Side-chain replacements in a minibinder against profilin

The target is the actin-binding protein profilin: MSWQAYVDSSLVGTGHIEKAAIISAAGDSEWATSAGFKLEPTEMKAIADILSDASGARDRAYSEGLYIAKQRYVMANADENTIYARHGRSGICIAKSQQAILVGLHNEGQIAGNASAAIGALVDYLKPLGY

The starting design is a minibinder of 94 residues: SKAKMEKLGKEILAELKRLAKTTKDPKKKKGVNEAIIAHIIGVSLHKAGLMPPRGLAASTAKAMMKPLKKVLSKKEHDKIARMLSKLQKEAASQ

A model of the two together, with the target as the first chain:
């Protein structure tokens, strides 16, 4: 089954997320993404590095920002499983499963908490299945 | 049997919405809202054929009950768990 269907139906289709992507947990492969929501290889690696806090990546993200589809977001929070960042009233919610990282963009008309809940719920559906 | 699954899904959603509407506790309202979103995603995954047949019960328990465990009384939790169990059994018989 297509990872694109997870992006389109189960994330964007909730109405809480404008655009979404699913990438490998290593941050080196794009499995699916919304039209017009292209994550650059350096952006995907930065996500993975922030989650693992590799080589001070979290400190750099707080200092310099998180770039997603070439847009800069100000870091709000990060741990080994999640990243939250903001650009005005829009924002990025990221959650990691065992094999995947889910990236969601919410716009000004959407609520960050609902976008975060949608991303987290899909992760929770995937984890018992080994993803 | 598909009509029965849809009815059970709607009953679960209605009970969750009732819990969210009747509480004044912000933490409970947040947790129930998270479960509503997880339920909607679970229905979406099932309708699209994206939910693996095996492990459905485990995935549903993780996604749906996780936010509820922190905020519901045992009685409320057990009611939702029973409703989910009925839905899962009906899905498995398909």
């Amino acid at each position: 089954m297509s990872w694109q269907a997870y992006v389109d139906s189960s994330l964007v289709g909730t109405g809480h997320i404008e655009k979404a992507a699913i990438i490998s947990a290593a941050g080196d492969s794009e499995w699916a993404t919304s039209a017009g929501f292209k994550l650059e290889p350096t952006e995907m690696k930065a996500i993975a590095d922030i989650l693992s806090d590799a080589s001070g990546a979290r400190d750099r993200a707080y200092s310099e920002g998180l770039y997603i589809a070439k847009q800069r977001y100000v870091m709000a929070n990060a741990d080994e499983n999640t990243i939250y960042a903001r650009h005005g009233r829009s924002g990025i919610c990221i959650a990691k499963s065992q094999q995947a990282i889910l990236v969601g963009l919410h716009n000004e008309g959407q609520i960050a908490g609902n976008a975060s809940a949608a991303i987290g719920a899909l992760v929770d559906y995937l984890k018992p299945l080994g993803y | 049997s598909k009509a029965k699954m849809e009815k059970l899904g709607k009953e679960i959603l209605a009970e969750l919405k009732r819990l969210a509407k009747t509480t004044k506790d912000p933490k409970k309202k947040k947790g129930v809202n998270e479960a509503i979103i997880a339920h909607i995603i679970g229905v979406s995954l099932h309708k699209a054929g994206l939910m693996p047949p095996r492990g459905l019960a485990a995935s549903t328990a993780k996604a749906m009950m996780k936010p509820l465990k922190k905020v519901l009384s045992k009685k409320e939790h057990d009611k939702i768990a029973r409703m989910l169990s009925k839905l899962q059994k009906e899905a498995a018989s398909q």

The site on profilin is mostly helical. One part includes A5, Y6, S9, S10 and T14, and the other runs from N114 to L129. The binder meets it with I37, I41 and L45 of helix 2, a loop carrying L50 and M51, and helix 3, which lies beside profilin's D124 and Y125.

All structures here are predicted, and every binding outcome is computed from them rather than measured. Each mutant is made from, and compared with, the best design so far, called the incumbent.

The first mutant carries A63V in helix 3, and its predicted binding is stronger. Alanine already rests against profilin's D124 and Y125; valine keeps both and also reaches A121. Its extra methyl groups probably fill spare room, outweighing contacts lost elsewhere with target S9 and S10. A63V is carried forward.

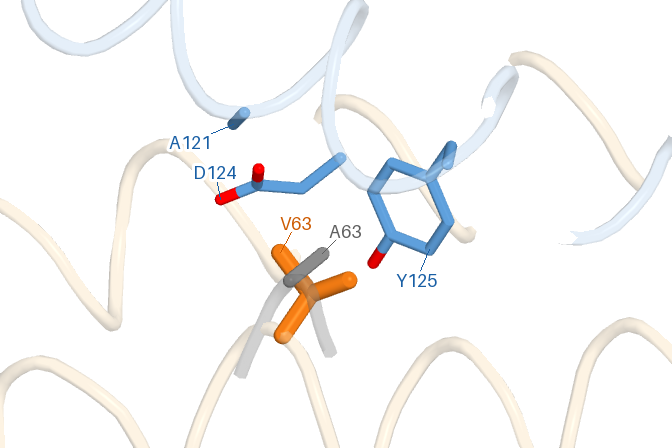
A63V beside profilin's A121, D124 and Y125, with the old side chain gray, the new one orange and target residues blue. Throughout, dashed lines are the polar contacts of just the one model drawn; only those that persist from model to model count as bonds in the text.

I41F, in helix 2, is predicted to bind far worse. Isoleucine sits among profilin's T14, A118 and Y125, whereas with phenylalanine the binder cannot be placed reliably. The rigid ring may be too large for this space.

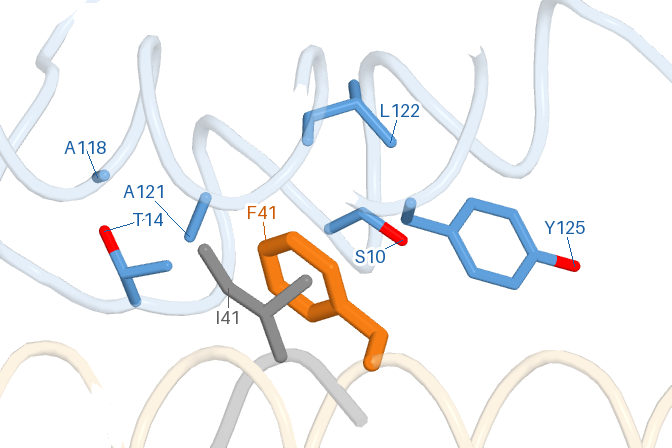
I41F with target residues including T14, A118 and Y125.

The loop replacement L50Q gives a poorer predicted binder. Leucine lies against target A5 and Y6. Glutamine keeps Y6 and hydrogen-bonds to the backbone of target S2, but gives up A5. The new polar bond apparently does not repay the loss of leucine's nonpolar fit.

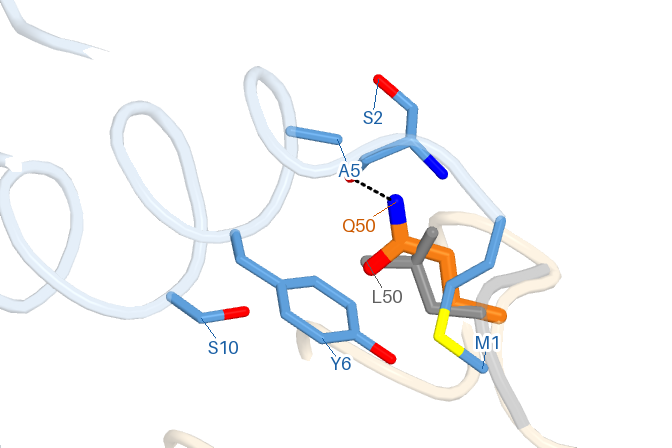
L50Q near profilin's S2, A5 and Y6.

With G42F in helix 2, predicted binding is much weaker. Glycine only grazes profilin's Y125, and phenylalanine manages little more, brushing A121 and Y125. Some contacts form elsewhere, but binder A38 and I41 lose their hold on Y125, suggesting that the ring disturbs the close approach of the helix.

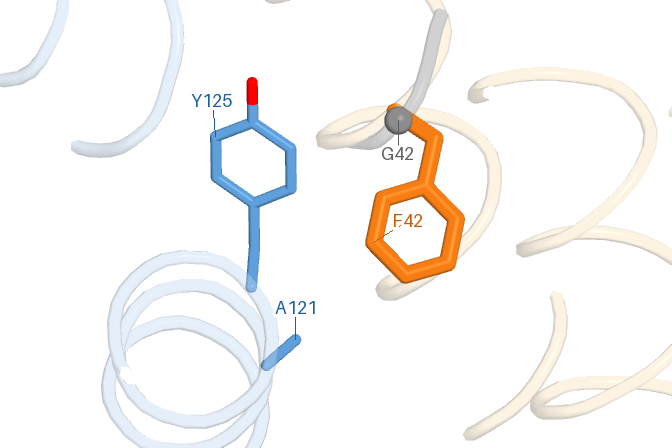
G42F alongside target A121 and Y125.

K62R, in helix 3, brings a large predicted gain. The incumbent's lysine has no lasting partner on profilin, while arginine hydrogen-bonds to the backbone of target D124 and leans on P128. Its broad, flat guanidinium group plausibly suits both jobs. Binder L56 and T60 also gain contact with target Y125. This mutant becomes the incumbent.

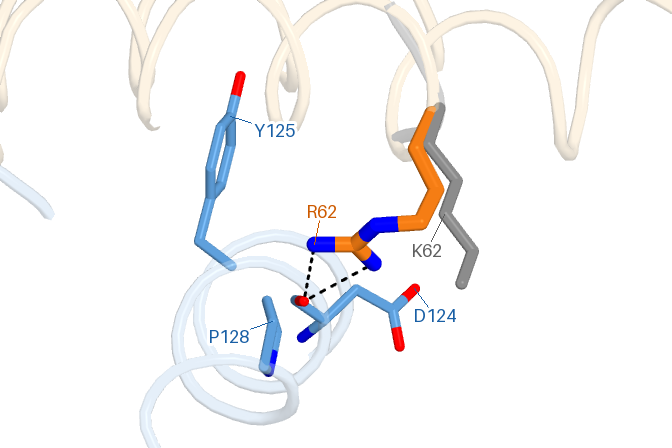
K62R with profilin's D124, Y125 and P128.

E34N, in helix 2, leaves predicted binding about the same. Asparagine settles against target A117, which glutamate only skims, but the closer contact brings no evident benefit. The incumbent keeps E34.

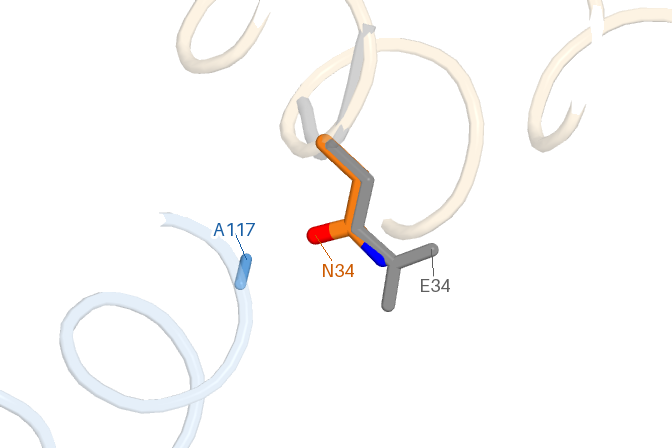
E34N next to target A117.

The replacement V63E is predicted to be very harmful. Valine nestles against profilin's A121, D124 and Y125, and the glutamate mutant has no dependable bound arrangement. A likely cause is the cost of burying a negative charge beside that of D124.

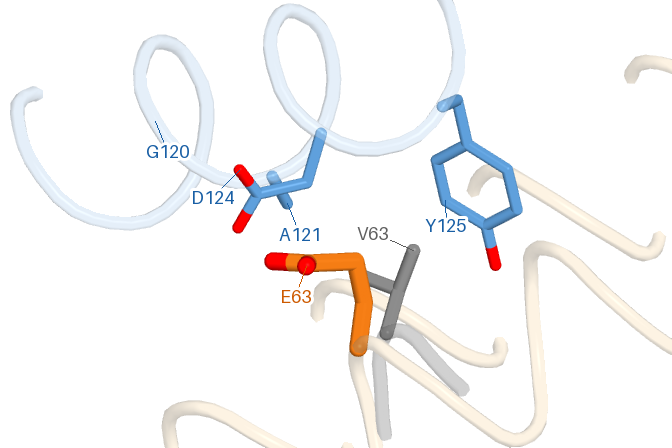
V63E laid onto the earlier design's pose, with target G120, A121, D124 and Y125.

L45F, in helix 2, makes a far poorer predicted binder. Phenylalanine retains leucine's contacts with target Y6, L122 and Y125 and adds S10, and nearby binder residues gain contacts too. However, the hydrogen bonds from binder N33 to target N114 and from the binder's L50 backbone to target Y6 disappear. The larger ring seems to shift the interface, so added contact need not mean better fit.

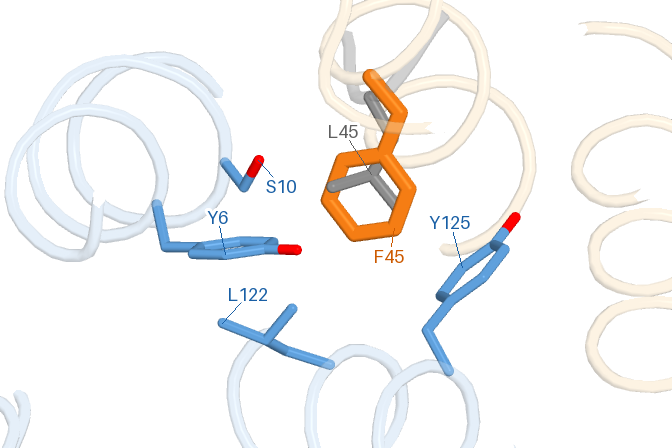
L45F among profilin's Y6, S10, L122 and Y125.

M64V, in helix 3, is predicted to be harmless, with no real gain. Methionine makes no consistent contact with profilin, and valine only brushes its Y125. The incumbent stays as it is.

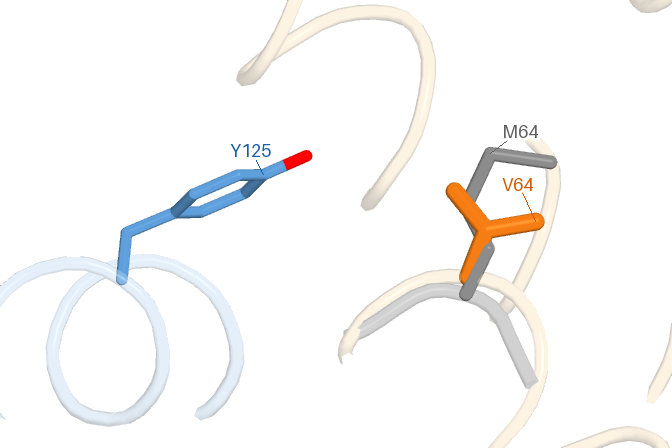
M64V beside target Y125.

Combining L50T with V63A produces a large predicted loss. The incumbent's leucine holds target A5 and Y6, and its valine holds A121, D124 and Y125; with both shortened, the binder's placement is uncertain. Lost packing is a reasonable explanation, but this mutant cannot apportion it between the replacements.

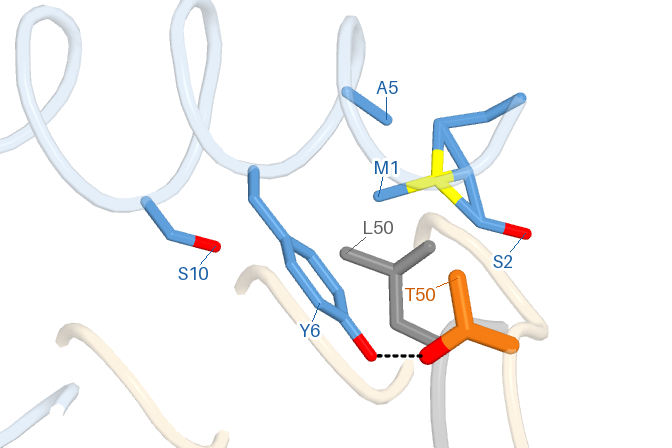
L50T near profilin's S2, A5, Y6 and S10.

Predicted binding is far weaker with A48L, in helix 2. Alanine makes glancing contact with target S9, and the leucine mutant yields no trustworthy complex. There may be room here only for a small side chain.

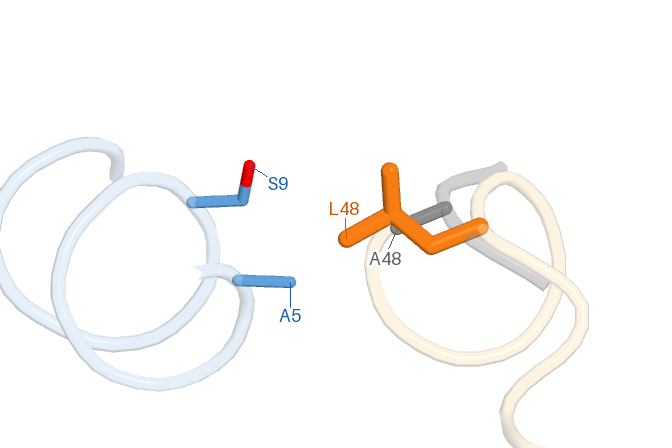
A48L with target A5 and S9.

The R62P mutant is predicted to bind much worse. Proline keeps neither arginine's bond to the target's D124 backbone nor its contact with P128, and binder L56 and T60 let go of target Y125. Lacking a backbone NH, proline may also distort helix 3.

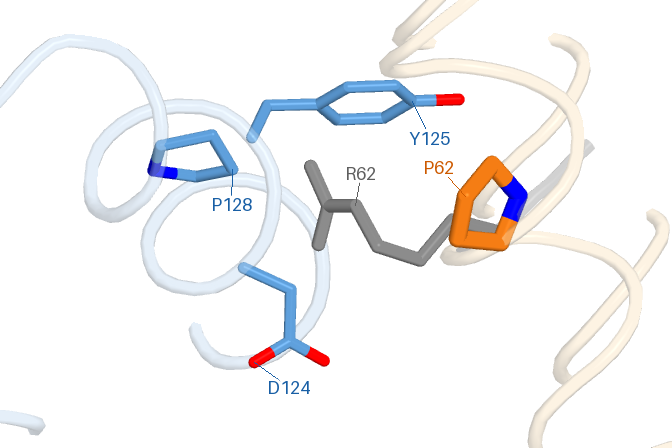
R62P alongside profilin's D124, Y125 and P128.

Together, H39N in helix 2 and M64V are predicted to be helpful. A faint contact with target Y125 disappears at binder position 39 and appears at 64, which does not explain the gain. Since M64V alone makes little difference, H39N appears to matter, either by itself or in concert with the valine. Both pass into the new incumbent.

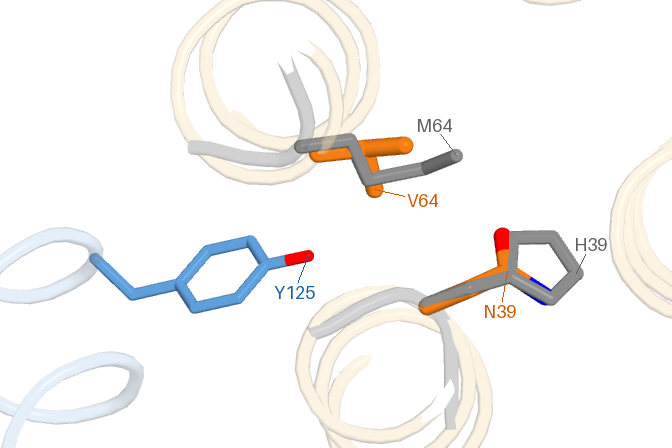
H39N and M64V with target Y125.

Pairing T60W with K66H in helix 3 leaves predicted binding essentially unchanged. Threonine's hydrogen bond to profilin's Y125 gives way to a light touch from tryptophan, and lysine's salt bridge to target D124 is lost. These polar links may be dispensable, or the replacements may have offsetting effects. Neither is kept.

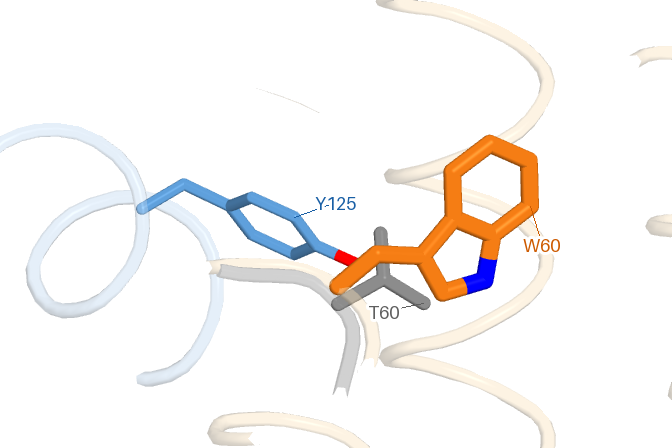
T60W next to profilin's Y125.

L50W with V63M gives a much poorer predicted binder. Leucine fits against target A5 and Y6, and valine against A121, D124 and Y125, but the double mutant finds no convincing position on profilin. Both new side chains are larger, so crowding at either place could be responsible.

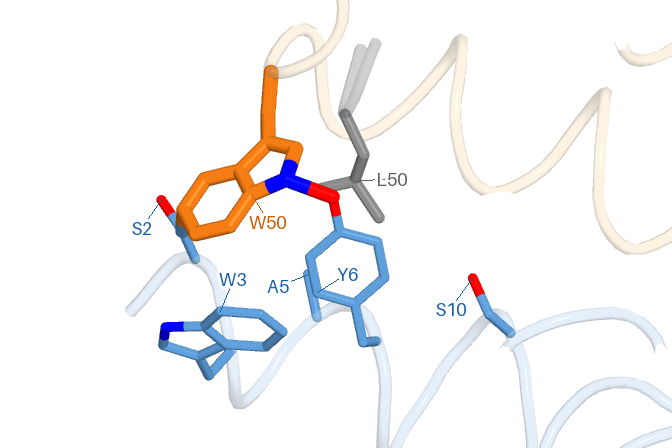
L50W near target W3, A5 and Y6.

L50T on its own is a large predicted loss. Leucine's contacts with profilin's A5 and Y6 give way to a complex too uncertain to interpret. Short, polar threonine probably cannot cover the same patch. This replacement could therefore suffice to explain the earlier result with V63A.

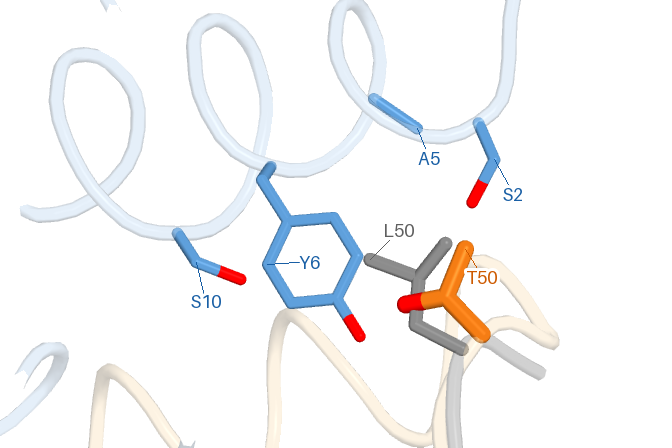
L50T laid onto the earlier design's pose, with target S2, A5, Y6 and S10.

I41T is predicted to be strongly harmful. Threonine meets target A121 in place of T14, A118 and Y125, and binder N33 loses its hydrogen bond to target N114. Taken with I41F, this suggests a space that needs both the size and the nonpolar character of isoleucine.

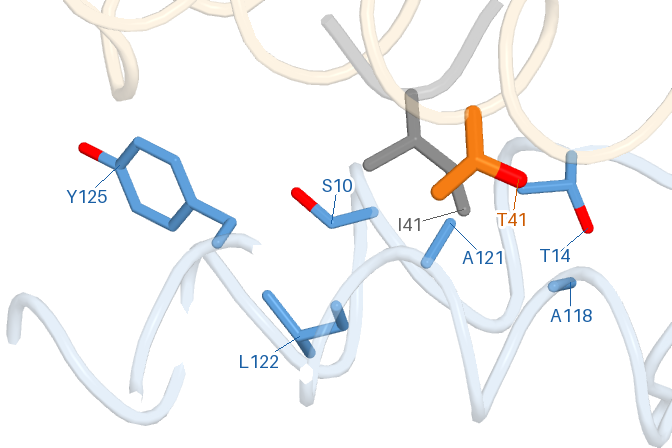
I41T among profilin's T14, A118, A121 and Y125.

With L50F, predicted binding is weaker. Phenylalanine still lies against target Y6, but the A5 contact and the binder's backbone hydrogen bond to Y6 are gone. Hydrophobicity alone seems insufficient here without leucine's shape.

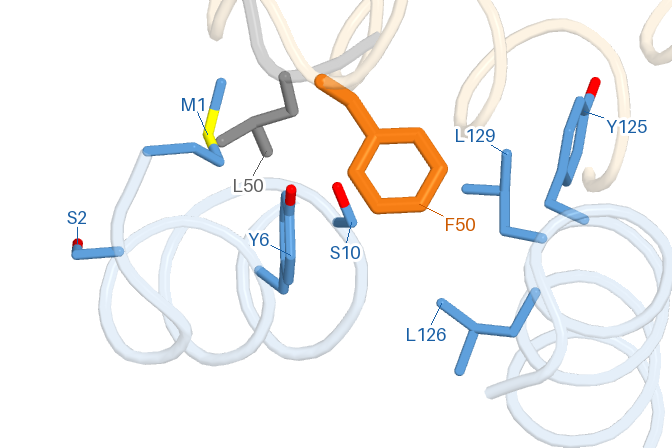
L50F with target residues including Y6, S10, Y125 and L129.

The best design overall carries H39N, K62R, V63 from A63V, and M64V, and is predicted to bind far better than the start: SKAKMEKLGKEILAELKRLAKTTKDPKKKKGVNEAIIANIIGVSLHKAGLMPPRGLAASTARVVMKPLKKVLSKKEHDKIARMLSKLQKEAASQ

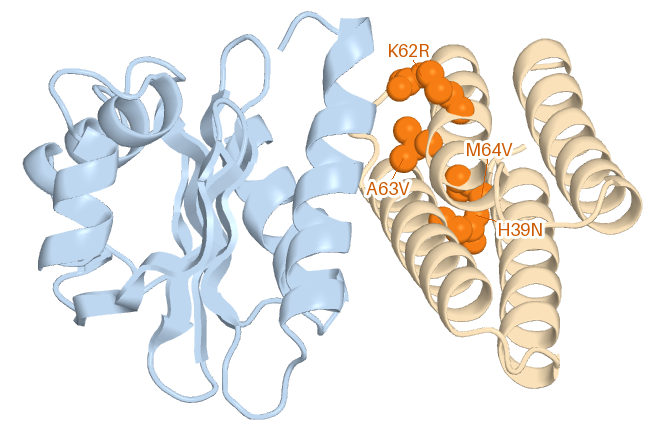
The whole final complex, with profilin pale blue, the binder pale orange and side chains that differ from the start as orange spheres.

The predictions favor a binder that surrounds profilin's Y125 and covers its Y6 with closely fitted aliphatic side chains: isoleucine at binder position 41, leucine at 45 and 50, and valine at 63. Arginine is favored at 62, where it reaches the target's D124 backbone and P128. Binder N33 and I37 hold the region around target N114, though no mutant tests them. Asparagine at 39 with valine at 64 is also favored, for reasons the contacts leave open, while positions 34, 60 and 66 tolerate the replacements tried.

The same predictions argue against aromatic rings at binder positions 41, 45 and 50, bulk in place of the small G42 and A48, polar side chains at 41 and 50, a negative charge at 63, and proline at 62.